Editing a minibinder against a Streptomyces nuclear transport factor 2 family protein

The target is a nuclear transport factor 2 family protein from an unclassified Streptomyces.

Target sequence: MSAEGVTQLVLRERQSRERGWYEEMATCFADDSIVQMSWFTGSGADFVRQTRAMAGRGDHAVHRLSPPTVRIDGDRALVELPLVIEWRINTDGVQADLPSPCRSQHRAQRGTDGLWRSARITSIYEQDTLVPVLPGTRLAVDPAELAGYRPSYRFLA

Starting binder: SSFERVIEEIIELLRNMKNPDGDKTAEELERMLKEGASPHAIIRVIQRFAQKHGGEFEDQLQEILHEFQKEGLLPVEFALFFFQ

All structures and binding outcomes here are computed predictions, not experimental measurements.

What does E58Q do in the binder's helix 4, where the glutamate hydrogen-bonds to target Q50? Predicted binding is improved, and this mutant becomes the incumbent, the best design so far. Glutamine keeps the bond and also lies against target F40, while binder Q62 gains hydrogen bonds to target Q50 and R57. A neutral amide probably sits more comfortably than a charge beside an aromatic ring.

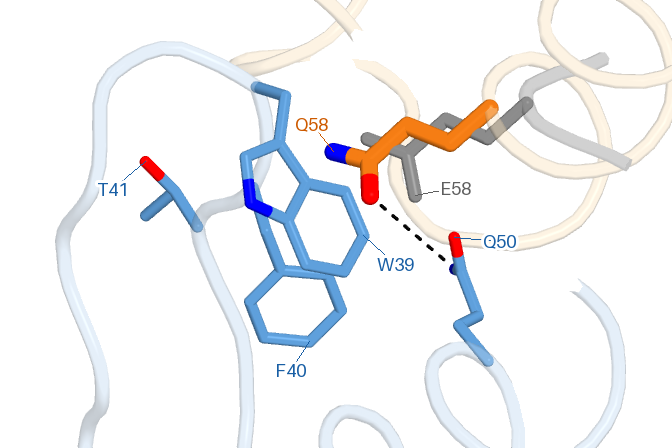
E58Q is shown with the old side chain in gray, the new one in orange, and target W39, F40, T41 and Q50 in blue. The close-ups each come from a single predicted structure, whose polar contacts are dashed; the discussion ignores those that don't recur across predictions.

How does A79M+L80V fare in helix 5, where the alanine touches target W87 and I89 and the leucine touches target Y149 and R150? Predicted affinity decreases. Methionine reaches target L130 and Y153 but leaves W87, and valine makes backbone hydrogen bonds in place of leucine's packing. Lost packing may be responsible, though either edit could be the cause.

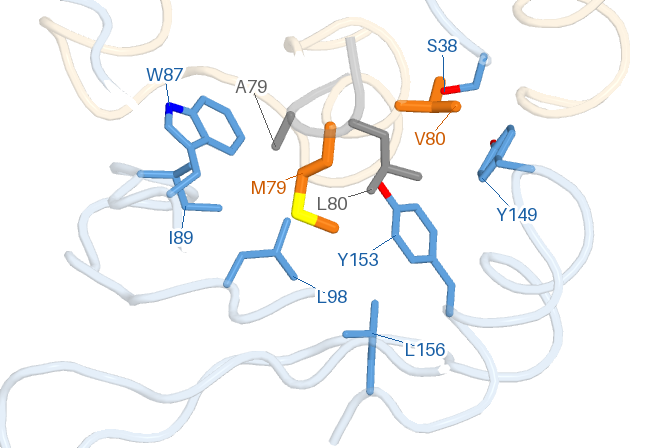
A79M+L80V is shown with target S38, W87, I89, Y149 and Y153.

What follows from P39L, at a helix 3 proline that only grazes target Y149? The edit is predicted to be harmful. Leucine merely brushes target L146, while binder E77 leaves target Y149 and binder Q62 loses its hydrogen bonds. Proline may matter more for shaping the helix than for contact.

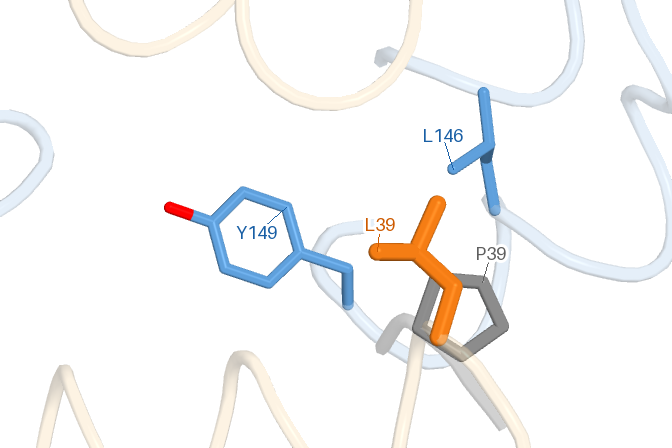
P39L is shown with target L146 and Y149.

In helix 4, H66 rests against target R57 and D59 and hydrogen-bonds to the latter, so what does H66Y do? It brings a large predicted loss. The mutant cannot be placed on the target reliably, leaving no contacts to interpret. Perhaps tyrosine is too long for a polar site that suits histidine.

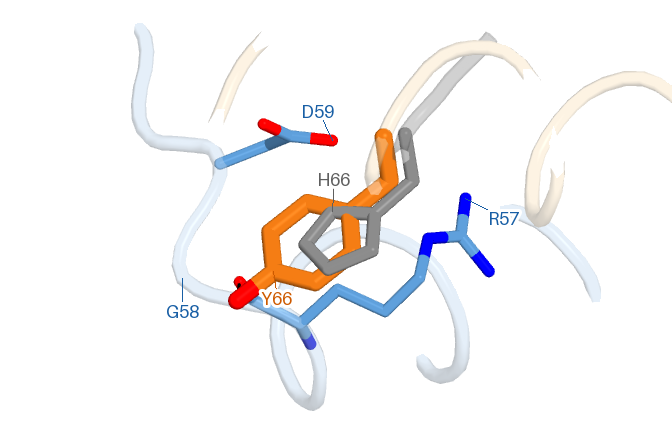
H66Y is shown with target R57, G58 and D59.

What about G72Q+E77F, which replaces a loop glycine skimming target residues 90 to 93 and a helix 5 glutamate lying against target Y149? Predicted binding is reduced. The binder shifts, Q72 makes a backbone hydrogen bond with target G93, and F77 meets target E145 instead of Y149. An aromatic ring may be a poor partner for that carboxylate, or the loop may need glycine's flexibility.

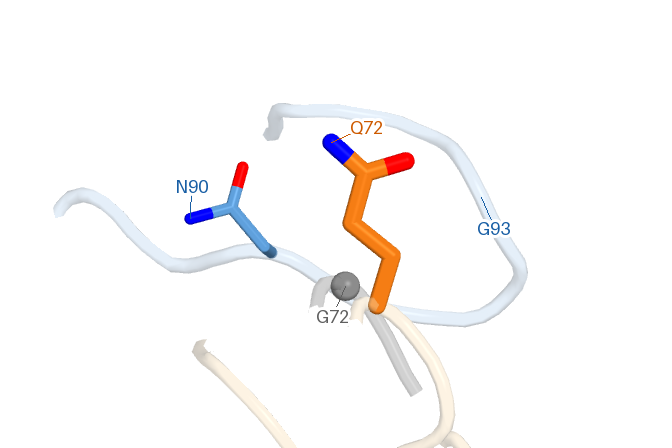
G72Q is shown with target N90 and G93.

How does I43V+E77Q+F83I compare, given that I43 in helix 3 has no lasting contact, E77 touches target Y149, and F83 in the final loop touches target I85, W87 and L98? Predicted affinity increases greatly, making this the incumbent. V43 meets target W39 and Y149, and Q77 keeps Y149 while hydrogen-bonding to target E145. I83 retains the old partners and adds target Y125, R150 and a backbone bond to S38. Binder Q51 and L61 also reach target W39. Removing a negative charge near E145 and enclosing W39 plausibly both help, but no edit can be credited alone.

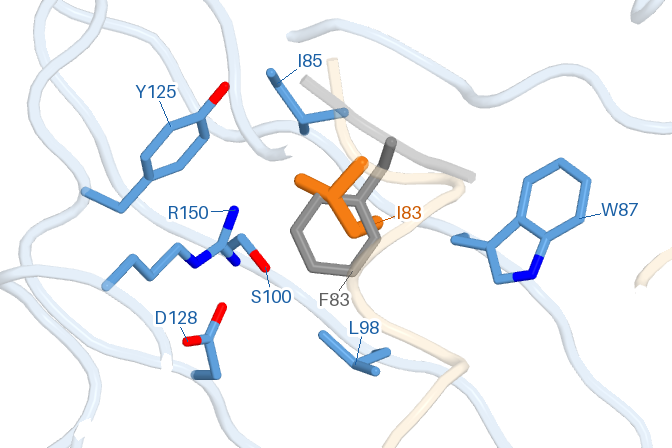
F83I is shown with target I85, W87, L98, Y125 and R150.

What happens with Q47M+Q69K, when Q47 in helix 3 touches target W39 and bonds to the Y149 backbone, and Q69 in helix 4 lightly meets target D59 and residues 87 to 90? The pair is predicted to be deleterious. Lysine forms a salt bridge with target D59, but methionine cannot keep the backbone bond, and binder V43 and I46 leave target W39. Those losses seem to outweigh the new charge pair.

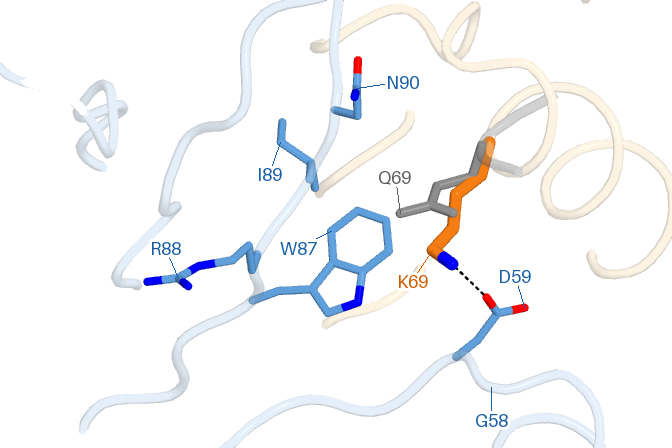
Q69K is shown with target D59, W87, R88, I89 and N90.

What does G55V+D59E do in helix 4, where the glycine is just within reach of target R49 and the aspartate forms a salt bridge with it? The result is a predicted gain and a new incumbent. Valine contacts target D46, R49 and Q50. Glutamate keeps the bridge, lies along target Q50 and A53, and adds a backbone bond to R57. Both larger side chains probably cover more of the target's helix, and their shares cannot be separated.

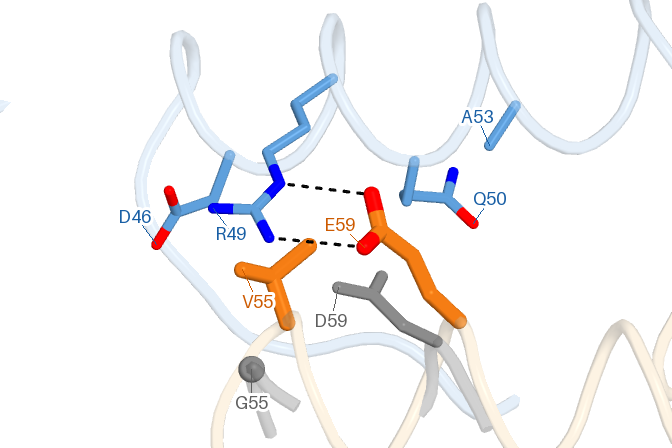
G55V+D59E is shown with target D46, R49, Q50 and A53.

What comes of H66Y+F78R+F82Y, which alters the histidine bonded to target D59 and two helix 5 phenylalanines, F78 against target W39 and F82 against target M54, D59 and W87? Predicted binding is sharply reduced, and no dependable arrangement of the complex emerges. H66Y alone gave a similar result, so this mutant says little about the other edits.

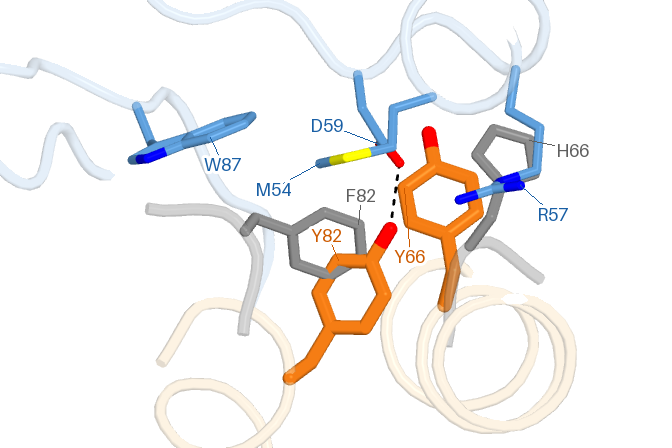
H66Y and F82Y are shown with target M54, R57, D59 and W87.

The loop residue I83 touches target I85, W87 and R150 and makes a backbone bond to S38, so how does I83Y fare? It is predicted to be very harmful. Tyrosine keeps only W87 of those partners and adds target I89, while binder V43, I46 and Q47 leave target W39. Since the earlier phenylalanine also belonged to a lower-ranked design, this site appears to prefer a compact aliphatic side chain.

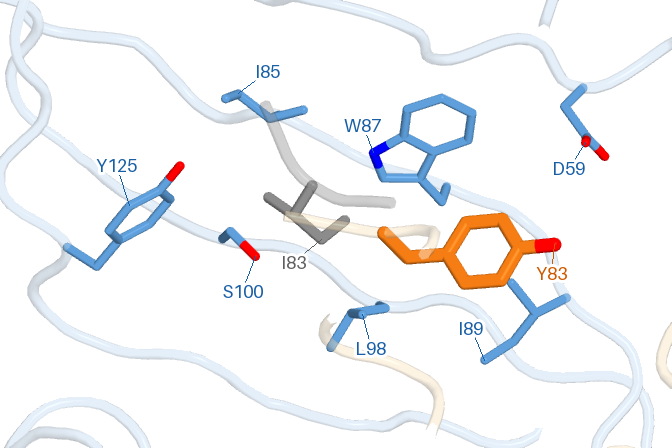
I83Y is shown with target I85, W87, I89 and L98.

What is the effect of Q47N+F82W+Q84F, where Q47 meets target W39 and Y149, F82 meets target M54, D59 and W87, and the terminal Q84 hydrogen-bonds to target R14, R17 and Q50? Predicted affinity decreases steeply. Asparagine loses the bond to the Y149 backbone, and tryptophan finds no new partners. F84 gains hydrophobic contacts, including target M37 and M54, but gives up the R14 and Q50 bonds. Lost polar anchoring is one possible explanation.

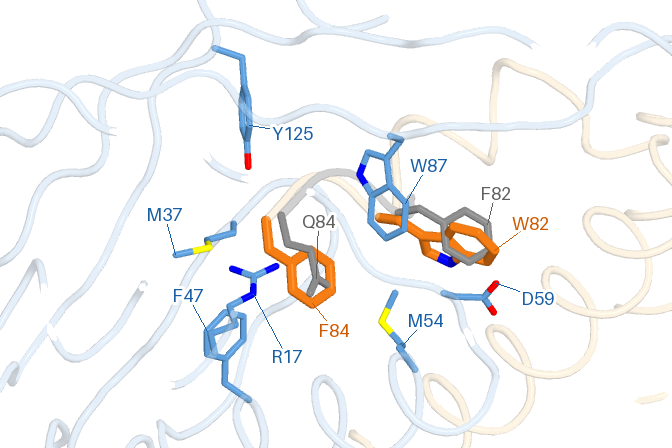
F82W and Q84F are shown with target R17, M37, F47, M54 and W87.

How about H40Y+L80P, when H40 in helix 3 bonds to target Y149 and L80 nestles among target L98, D128, L146, Y149 and R150? A large predicted loss follows. Tyrosine touches target G148 and Y149 without the hydrogen bond, and proline trades leucine's whole cluster for target Y153. Proline may also distort helix 5. As with L80V, an accompanying edit leaves the cause uncertain.

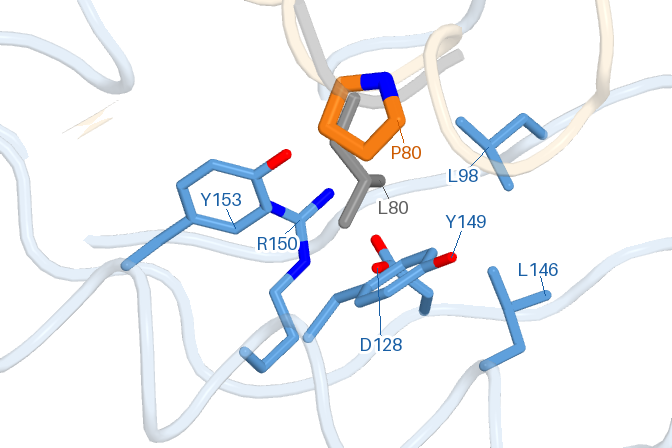
L80P is shown with target L98, D128, L146, Y149, R150 and Y153.

What does E59P do to the helix 4 position that lies along target R49, Q50 and A53 and forms a salt bridge with R49? The edit is predicted to be strongly deleterious. Proline holds no persistent contact, and binder V43 and Q47 leave target W39. Lacking a backbone NH, it probably disrupts the helix and displaces its neighbors.

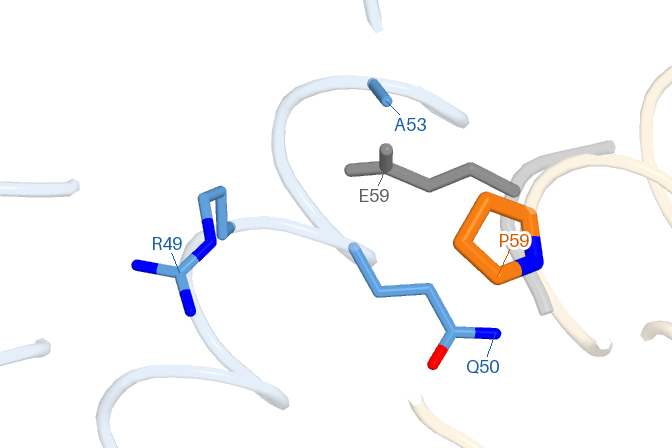
E59P is shown with target R49, Q50 and A53.

What does Q47M+Q69K do on the present incumbent, with Q47 still meeting target W39 and Y149, and Q69 touching target W87? This time the predicted loss is large. Lysine again pairs with target D59, while the Y149 backbone bond disappears and binder V43 and I46 leave target W39. The repetition suggests that this salt bridge cannot make up for loosening helix 3.

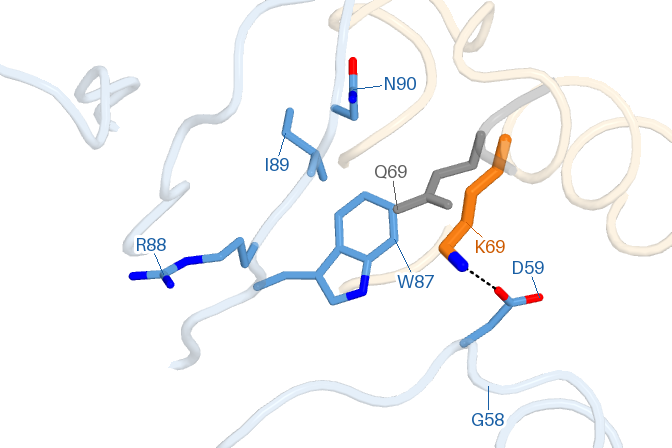
Q69K is shown with target D59, W87, R88, I89 and N90.

How does H40F+A79L+Q84R perform, where H40 bonds to target Y149, A79 touches target I89, and Q84 bonds to target R14, R17 and Q50? Predicted binding is greatly reduced. The binder repositions: F40 moves to target E145, L79 adds target T91, and R84 leaves its former site for a salt bridge with target D128. Binder V43 loses both target W39 and Y149, so the new contacts seem to come at the expense of established ones.

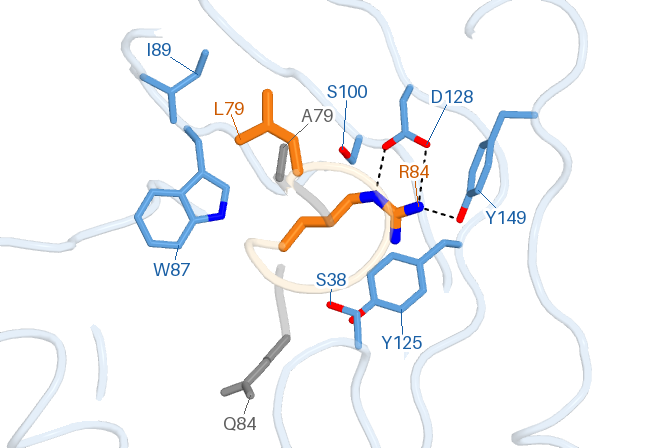
A79L and Q84R are shown with target S38, W87, I89, Y125 and D128, with the old binder laid onto the new pose.

What results from Q77L alone, at the helix 5 glutamine resting against target Y149? Predicted affinity drops sharply. Leucine scarcely reaches target L146, and binder Q47 and Q51 lose their bonds to the target backbone. Together with the earlier phenylalanine, this suggests that position 77, near target E145, needs a polar side chain.

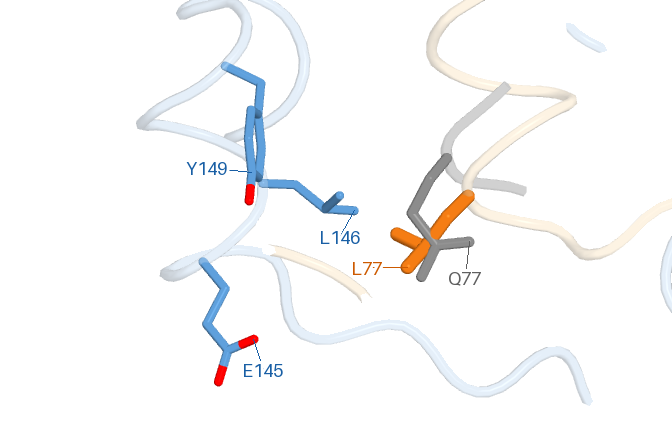
Q77L is shown with target E145, L146 and Y149.

What about V43L+E59L, which replaces the valine touching target W39 and Y149 and the glutamate paired with target R49? The pair is predicted to be beneficial and becomes the incumbent. L43 keeps both aromatic partners, while L59 lies against target Q50 without a salt bridge. Binder A79, F81 and I83 gain contacts with target W87, M54 and L98, respectively. Better hydrophobic packing may explain the result, though neither edit is isolated. Position 59 evidently can do without a charge, which supports a structural reading of the proline result.

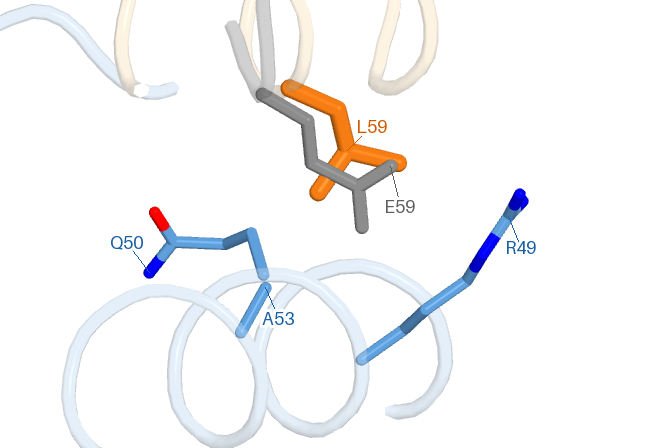
E59L is shown with target R49, Q50 and A53.

What does F78N do in helix 5, where the phenylalanine leans against target W39? It produces a large predicted loss. Asparagine makes no stable contact, the binder shifts, and binder L43 and I46 also leave target W39. The phenyl ring probably supports the whole hydrophobic cluster around that tryptophan.

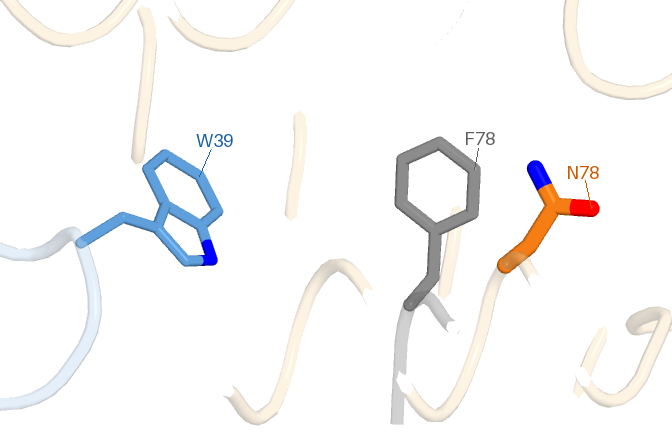
F78N is shown with target W39.

The best design is the V43L+E59L mutant. It carries I43L+G55V+E58Q+D59L+E77Q+F83I relative to the start, with greatly improved predicted binding and a confidently modelled interface.

Final binder: SSFERVIEEIIELLRNMKNPDGDKTAEELERMLKEGASPHAILRVIQRFAQKHGVEFQLQLQEILHEFQKEGLLPVQFALFFIQ

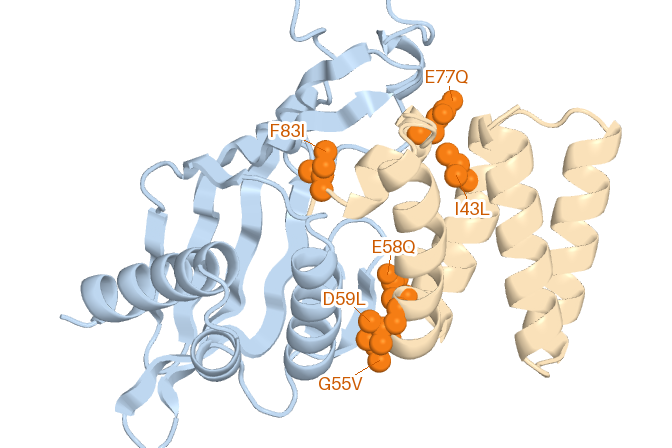
The final complex shows the target in pale blue, the binder in pale orange, and side chains that differ from the start as orange spheres.

The predictions favor a binder that surrounds target W39 with hydrophobic side chains at 43, 46, 61, 78 and 81, with phenylalanine at 78. Target W87 is covered by binder L74, A79, F82 and a compact isoleucine at 83, while leucine at 80 fills the site beside target Y149 and R150. Along the target helix bearing D46 and Q50, valine at 55 and leucine at 59 fit well, although each arrived with another edit.

The favored polar contacts come from histidine at 66 for target D59, neutral glutamines at 58 and 77, and the retained H40, Q47, Q62 and Q84. The predictions argue against prolines within helices 4 and 5, tyrosine at 66 or 83, hydrophobic side chains at 77, a small polar residue at 78, and new salt bridges that come at the cost of packing around target W39.